Single edits to a nanobody against a gluconate 2-dehydrogenase subunit 3 family protein

The target was a bacterial protein of the gluconate 2-dehydrogenase subunit 3 family.

Target sequence: MEKPAVYKQVIDHLVEECKSGQGQIGPARARQGVWNANATADFIPEQHKINVLLSELTEEQRDILAGVLEQQFSAGVFESLKALEIFAIKPFEDGYEGSPYNDFIGRLTLDDWAWPDESQR

Starting nanobody, numbered sequentially along the chain: EVQLVESGGRLVRTGGSLRLSCAASGSNSSLFFIGWFRQAPGKEREVVALIWPSGGSTWHADFVKGRFTISRDNAKNTVYLQMNSLKPEDTAVYYCAARLSGRSETYWGQGTQVTVSS

Here is the predicted structure of the unmutated complex.
């Protein structure tokens, strides 16, 4: 039995968000040194404070921060999927033995990771 | 570019322990992940354990939980895999692999053989 195409799309969507989507927005902003070009002390002051912080960092320090932001996004995905497993929420019922958490890790870390064979328990 | 060198693989008895080391060198870029993978003869490569250096988080595959522990020393370029309660099914070539932050390429070591005998 094959996994439903929607399940595989969800896992690969989450991986893409980490590699090039939403999970890269903060890192890119940090590397550029501007969080929100429209923020000022009088308009969106919380993001202005981030602009000020970034302006005080070196390029090396901004790259370090970008790495932290990138990893924290992926960690949020990891822990969310792990929570589904802890509470026995399965992606579908038809004999799938893999886990969303493990599938996500495999697809994230191995570009050619093969989906588990569900027919072989 | 990162160079990874594994060491510590050898023959051990069932129930025994072994510690693998991975020395990383060659790049000033921050690591996104570094960890251990394995491949037994005739089987697909598996992810064993990962560490995400910036946050210090670790992940272990279900088939090794409670038995293997990944760690990194304060030098930040050496990663260890402590392997306890070894079973014959842990027999494999173990690889160290890493990906740099902001990059898509995974760098691989040459592997170290672990053999668990009954």
């Amino acid at each position: 039995m094959e996994k439903p195409a929607v399940y595989k799309q969800v896992i690969d969507h989450l991986v893409e968000e980490c590699k090039s989507g939403q999970g890269q927005i903060g890192p890119a902003r940090a590397r550029q040194g501007v969080w929100n070009a429209n923020a000022t002390a009088d308009f969106i002051p919380e993001q202005h404070k981030i602009n000020v912080l970034l302006s005080e960092l070196t390029e090396e320090q901004r790259d370090i921060l970008a790495g932290v932001l990138e990893q924290q996004f992926s960690a949020g995905v990891f822990e969310s999927l792990k929570a589904l497993e802890i509470f026995a929420i399965k992606p579908f019922e038809d004999g799938y033995e893999g886990s969303p958490y493990n599938d996500f890790i495999g697809r994230l870390t191995l570009d050619d990771w093969a989906w588990p064979d569900e027919s072989q328990r | 570019e990162v160079q990874l060198v594994e060491s510590g693989g050898r023959l051990v008895r069932t129930g025994g322990s072994l510690r693998l080391s991975c020395a990383a060198s060659g790049s000033n870029s921050s690591l996104f992940f570094i960890g251990w993978f394995r491949q037994a003869p005739g089987k697909e490569r598996e992810v064993v354990a990962l560490i995400w250096p910036s946050g210090g988080s670790t992940w272990h595959a279900d088939f090794v939980k409670g038995r293997f522990t990944i760690s990194r020393d304060n030098a930040k370029n050496t990663v260890y895999l402590q392997m306890n309660s070894l079973k014959p099914e842990d027999t494999a070539v173990y690889y160290c692999a890493a990906r740099l932050s902001g990059r898509s390429e995974t760098y691989w070591g040459q592997g170290t053989q672990v053999t668990v005998s009954s």

All structures and outcomes here were computed rather than measured, and real binding may differ.

1. According to the structural model, G102Y decreased binding relative to the template, meaning the best design so far, here the starting nanobody. Gly102, in the binder's CDR3, had made a backbone hydrogen bond to the target's Glu70. With tyrosine there, the binder could not be placed reliably on the target. I suspect the loop needed glycine's small size or flexibility to bring its backbone that close.

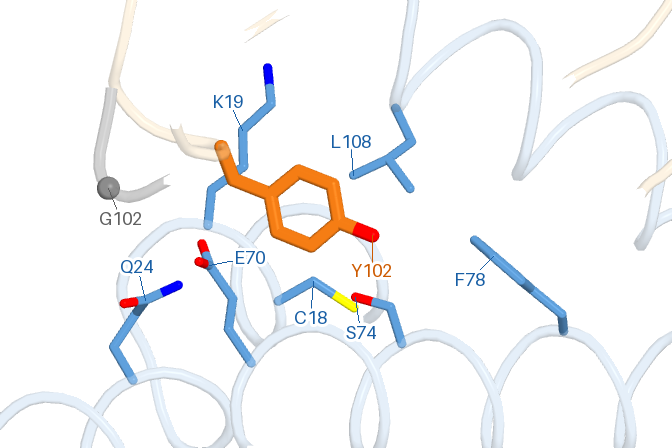
G102Y laid onto the template's pose near target Lys19, Gln24 and Glu70, with the old side chain in gray, the new one in orange and target residues in blue. The close-ups each come from a single predicted structure, whose polar contacts are dashed; the text counts only contacts that most of the models share.

2. Checked in silico, F33Y looked like a wash, and the template stayed. This CDR1 position rested against the target's Thr109 with either ring, so the added hydroxyl seemed to be tolerated. Elsewhere, the binder's Arg99 traded a salt bridge to target Asp111 for one to Glu70, lost its hydrogen bond to the Leu108 backbone and moved away from the like charge of Lys19.

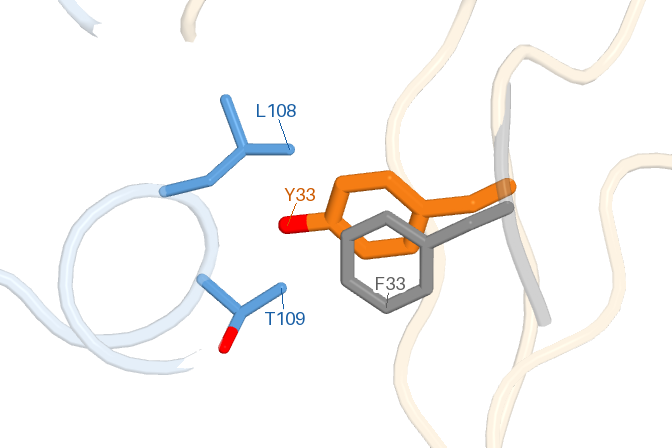
F33Y beside target Leu108 and Thr109.

3. My reading of the prediction was that F32N weakened binding. Phe32, in CDR1, had lain against the target's Glu70, Ser74 and Leu108, and the mutant had no dependable bound arrangement. A short, polar asparagine probably could not replace a broad ring spanning those helical residues.

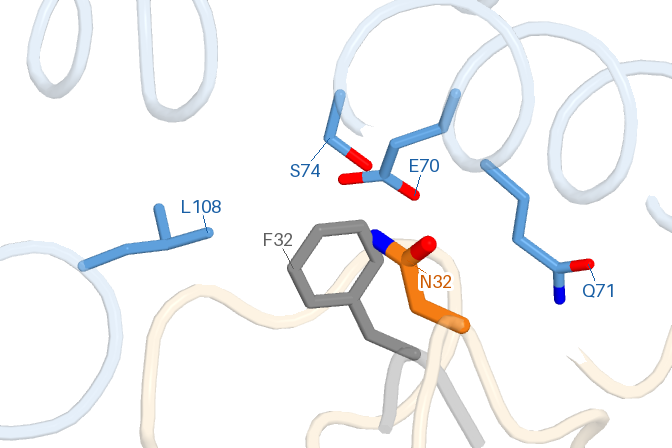
F32N among target Glu70, Gln71, Ser74 and Leu108.

4. Taken on its own, F32L appeared to disfavor binding in the model. Leucine kept the position hydrophobic, yet it was no longer clear where the binder sat. That suggested the target surface around Glu70, Ser74 and Leu108 called for the reach or flat shape of phenylalanine as well as its nonpolar character.

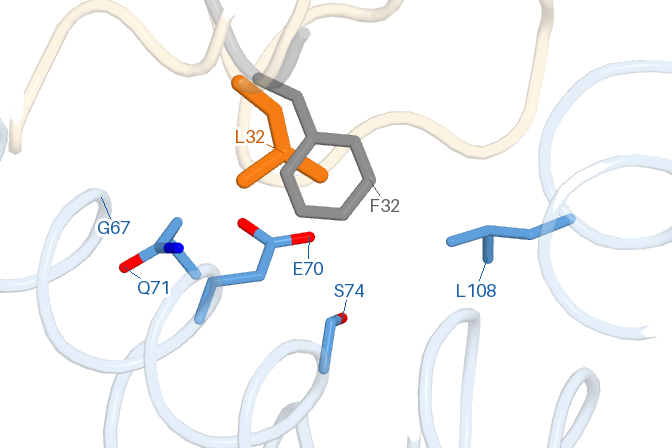
F32L near target Gly67, Glu70, Gln71, Ser74 and Leu108.

5. Under W59R, predicted binding was worse. Trp59, in CDR2, had hydrogen-bonded to the target's Tyr101 and packed against Tyr101 and Ile105. Arginine can also donate hydrogen bonds, but this mutant gave no trustworthy complex. A flexible, charged chain was presumably a poor substitute for the wide indole face on that largely hydrophobic patch.

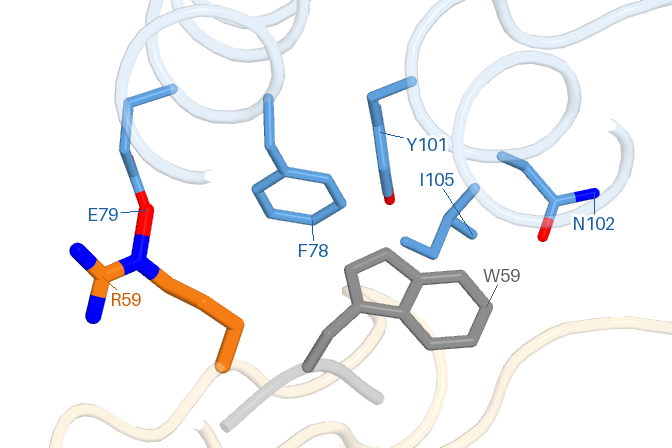
W59R facing target Phe78, Tyr101, Asn102 and Ile105.

6. Following W52L, computed affinity decreased relative to the template. Trp52, also in CDR2, had reached across the target's Gln71 and Ile105. With leucine the binder's position was uncertain, so I had no new contacts to read. The shorter, branched side chain may have fitted that space poorly.

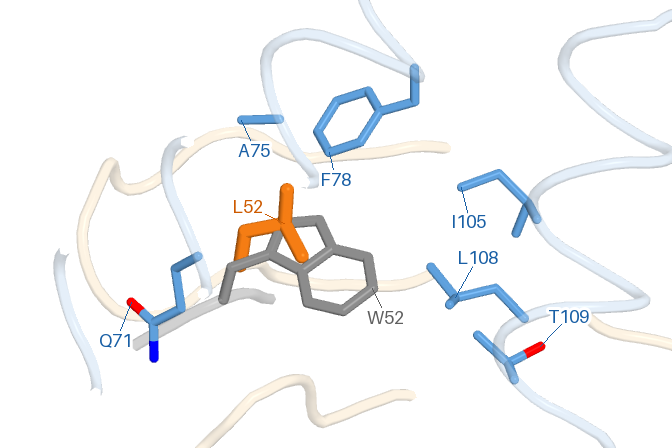
W52L near target Gln71, Ala75, Phe78 and Ile105.

7. According to the structural model, S54D decreased binding. The binder's small Ser54 had sat against the target's Val68 and Gln71, whereas the mutant found no convincing fit. Carboxylates are costly to strip of water, and pressing one against a valine with no positive partner could have been the problem.

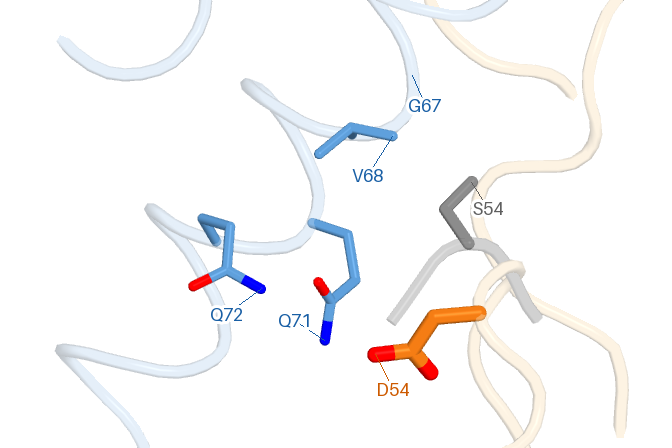
S54D beside target Gly67, Val68, Gln71 and Gln72.

8. In silico, F33L looked like a downgrade. The binder's Phe33 had covered the target's Thr109, and with leucine the complex became poorly defined. Since tyrosine had been tolerated here, I inferred that a flat aromatic face suited this threonine better than a smaller aliphatic group. The starting nanobody remained the template.

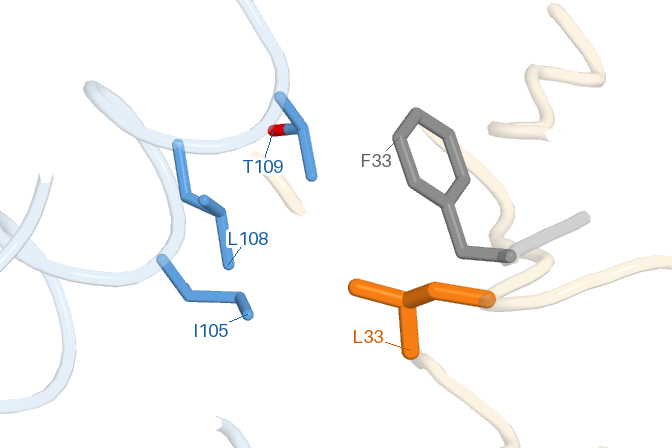
F33L near target Ile105, Leu108 and Thr109.

9. Going by the prediction, G55L strengthened binding, and this mutant became the template. Gly55, in CDR2, had only grazed the target's Gln71. Leu55 packed against Gln71 and Gln72 and made a backbone hydrogen bond to Gln71. Glutamine has methylene groups beneath its polar tip, which plausibly gave leucine a surface to lie on. The binder's framework also gained contacts, Glu44 with target Ala114 and Arg45 with target Leu110, although its Trp59 stopped packing against target Tyr101.

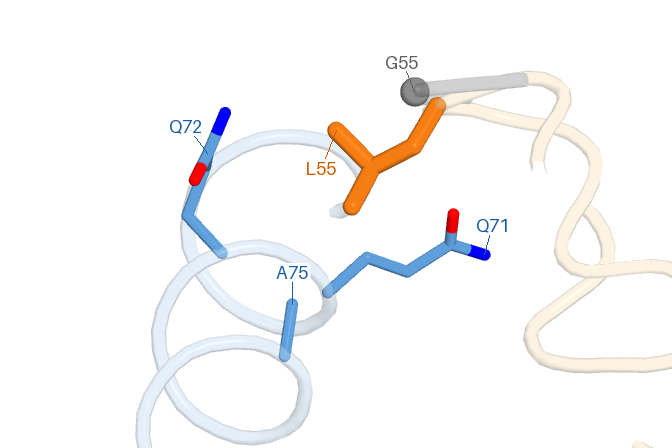
G55L beside target Gln71, Gln72 and Ala75.

10. Taken on its own in the new template, F32L again appeared to disfavor modelled binding. Phe32 had touched the target's Glu70, Gln71, Ser74 and Leu108. Leucine held on to Glu70 and Gln71, including a backbone hydrogen bond to the latter, but fell short of Ser74 and Leu108, supporting the idea that reach mattered. The binder also lost the Ser30 side-chain hydrogen bond to target Asp63 and the Trp52 contact with target Leu108.

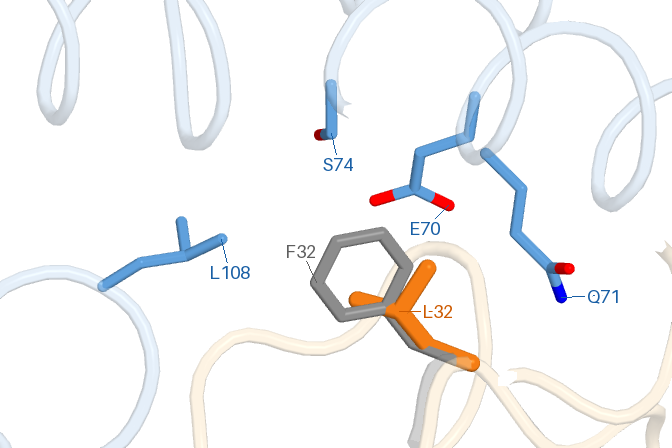
F32L among target Glu70, Gln71, Ser74 and Leu108.

11. Under F32I, predicted binding was far worse. Where the binder's phenylalanine had stretched from target Glu70 across to Leu108, isoleucine left no reliable interface to inspect. Isoleucine is the same size as leucine but branches right beside the backbone, so it may have added crowding to the loss of the ring.

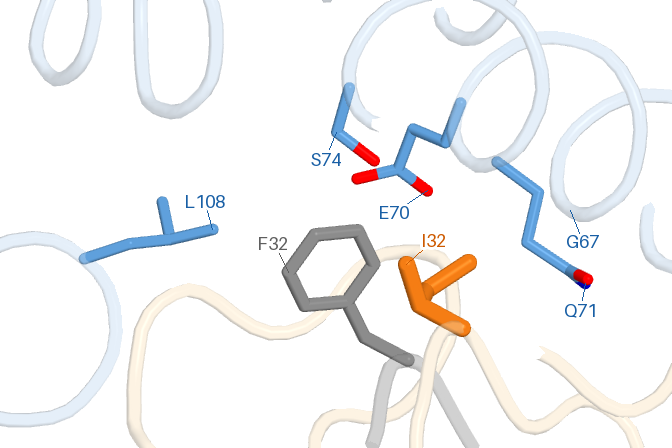
F32I near target Gly67, Glu70, Gln71, Ser74 and Leu108.

12. Following S30I, computed affinity was maintained, and the edit was not kept. Ser30, in CDR1, had hydrogen-bonded to the target's Asp63 through its backbone and side chain. Isoleucine gave that up to lean on target Ile64, apparently an even exchange of polar bonding for hydrophobic contact. Meanwhile, the binder's Trp52 swapped target Ile105 for Phe78, and its Trp59 swapped Phe78 for Tyr101.

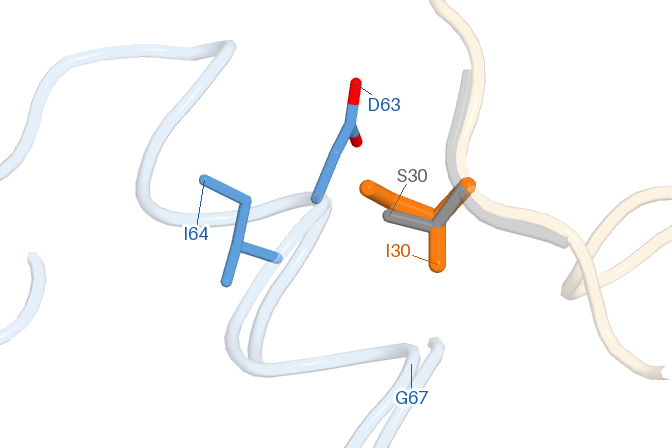
S30I beside target Asp63, Ile64 and Gly67.

13. According to the structural model, T106H left binding essentially unaffected, so threonine stayed. Thr106, in CDR3, had only brushed the target's Thr109. Histidine reached far enough to hydrogen-bond to that residue's backbone, while the binder's Trp59 lost touch with target Phe78. A new hydrogen bond often just replaces one to water, which might explain the lack of gain.

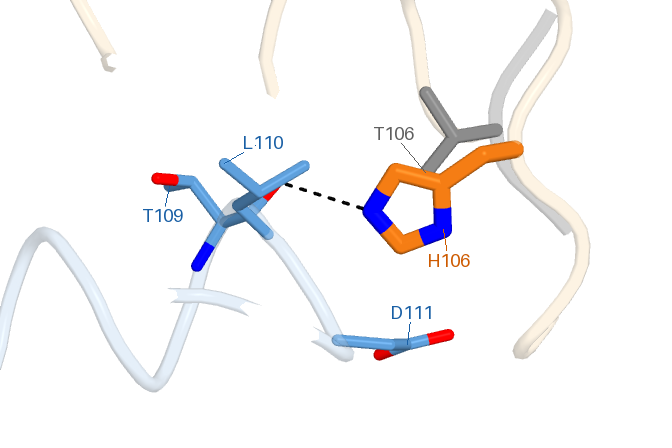
T106H near target Thr109, Leu110 and Asp111.

14. Checked in silico, W52M came out about even and was not carried forward. Trp52 had packed against the target's Ile105 and Leu108, whereas methionine made only glancing contact with Gln71 and Ile105. The contacts did not explain why this cost so little. Flexible methionine may have fitted where branched leucine had not, but the template had also changed between those mutants.

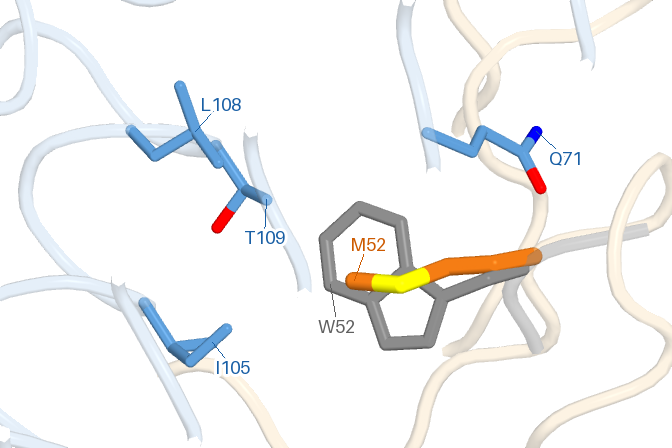
W52M among target Gln71, Ile105, Leu108 and Thr109.

15. My reading of the model was that F32V weakened binding greatly. With the ring gone from target Glu70, Gln71, Ser74 and Leu108, the binder had no well-supported placement. Every replacement for Phe32 had fared worse, and on this template valine and isoleucine fared worst, suggesting that branching next to the backbone was especially unwelcome.

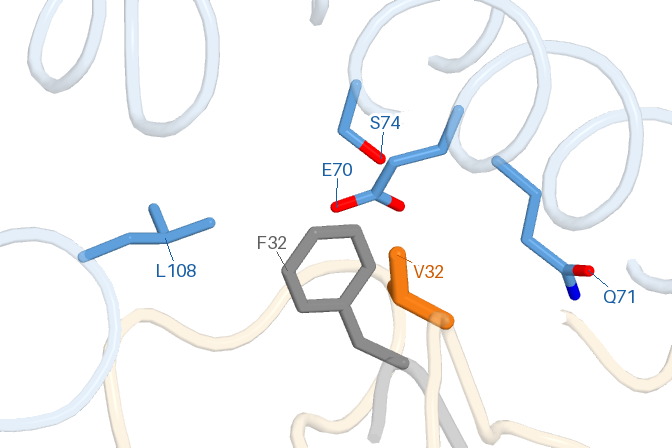
F32V facing target Glu70, Gln71, Ser74 and Leu108.

16. Taken on its own, S30V appeared to favor binding in the prediction, and it joined G55L in the template. Valine replaced serine's hydrogen bonds to target Asp63 with packing against Asp63 and Ile64, and the binder's Trp59 regained its packing on target Tyr101. Isoleucine had also reached Ile64 and restored that Tyr101 contact without benefit, so hydrophobicity alone seemed insufficient. Perhaps the smaller valine nestled more closely against the helix.

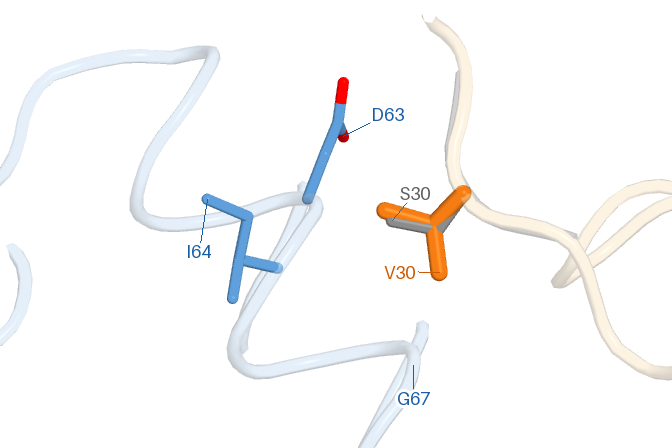
S30V beside target Asp63, Ile64 and Gly67.

17. Under L50H, modelled binding was worse. Leu50, in CDR2, had pressed against the target's Thr109, while histidine merely skimmed Ile105. The binder's Phe37 shifted from target Leu110 to Trp113, and its Phe32 backbone and Ser54 lost interactions with target Gln71. Despite some new packing elsewhere, a rigid, polar ring seemed to unsettle this hydrophobic part of the interface, and leucine was retained.

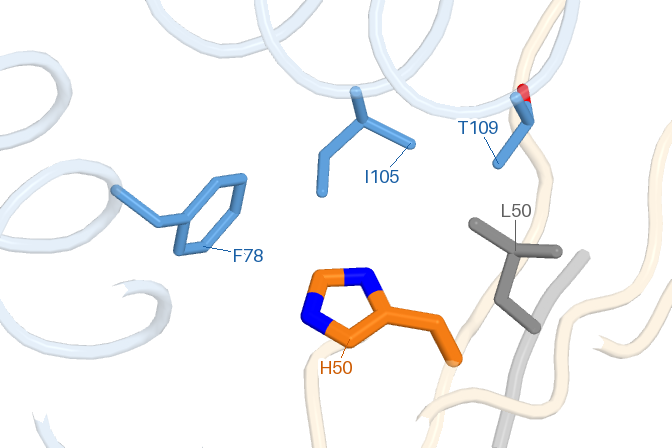
L50H near target Phe78, Ile105 and Thr109.

18. Following F33W, predicted affinity increased, and the edit entered the template. Tryptophan lay on the target's Thr109 just as phenylalanine had, so the differences appeared elsewhere. The binder's Val47 and Leu50 gained packing on target Ile105, and its Trp52 on Gln71. In exchange, its Phe32 lost target Leu108 and the backbone bond to Gln71, and its Ser54 stopped packing on Gln71. With leucine worse and tyrosine neutral, I inferred that a larger aromatic face helped, possibly by reseating its neighbors.

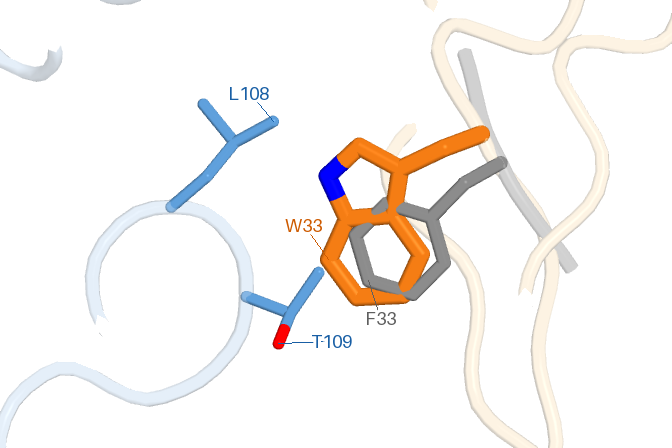
F33W beside target Leu108 and Thr109.

19. According to the structural model, W59V decreased binding sharply. Trp59 had covered the target's Phe78, Tyr101, Asn102 and Ile105 and hydrogen-bonded to Asn102. Valine kept only Phe78 and Ile105. The binder's Asp62 gained a hydrogen bond to target Tyr101 but came near the like charge of Glu85, while its Leu50 and Arg99 lost packing on target Ile105 and Lys19, respectively. Together with W59R, this suggested that the site needed indole's combination of breadth and hydrogen bonding.

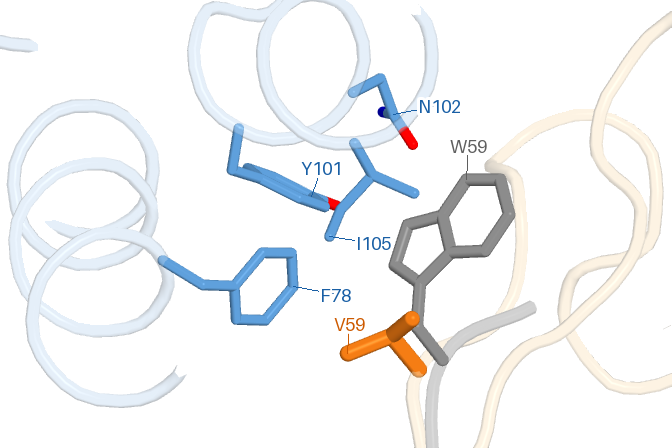
W59V facing target Phe78, Tyr101, Asn102 and Ile105.

The best design overall was S30V+F33W+G55L. It was predicted to bind far better than the starting nanobody, with moderate confidence in the modelled interface.

Final sequence: EVQLVESGGRLVRTGGSLRLSCAASGSNSVLFWIGWFRQAPGKEREVVALIWPSLGSTWHADFVKGRFTISRDNAKNTVYLQMNSLKPEDTAVYYCAARLSGRSETYWGQGTQVTVSS

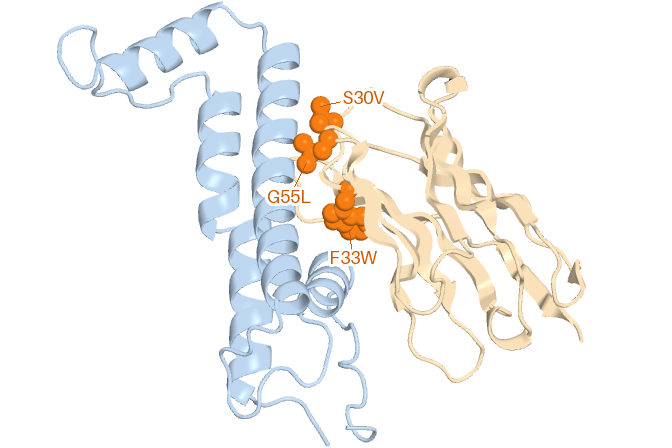
The whole final complex, with the target in pale blue, the binder in pale orange and the side chains of S30V+F33W+G55L as orange spheres.

So what did this target want from a binder? The predictions favored broad aromatic side chains across its helices: Phe32 against target Glu70, Gln71 and Ser74, Trp33 on target Thr109, and Trp59 over target Phe78, Tyr101, Asn102 and Ile105. The binder's Trp52 also made wide contact, although methionine was tolerated there in one template. Beside these rings, the predictions favored aliphatic groups of suitable size, with Val30 at target Asp63 and Ile64, Leu55 along target Gln71 and Gln72, and Leu50 on target Ile105 and Thr109.

Small binder residues supplied close hydrogen bonds, Ser54 to target Gln71 and the Gly102 backbone to target Glu70. The binder's Phe37, Arg45 and Trp108 gathered around target Leu110, and its Ser101 bonded to target Arg31 and Glu70, but those positions were never varied.

The predictions argued against smaller, nonaromatic residues at binder position 32, especially valine or isoleucine, and against valine or arginine at 59. They also disfavored leucine at 33 or 52, histidine at 50, aspartate at 54 and tyrosine at 102. Overall, they favored keeping the aromatic core and adding well-fitted nonpolar surface around it.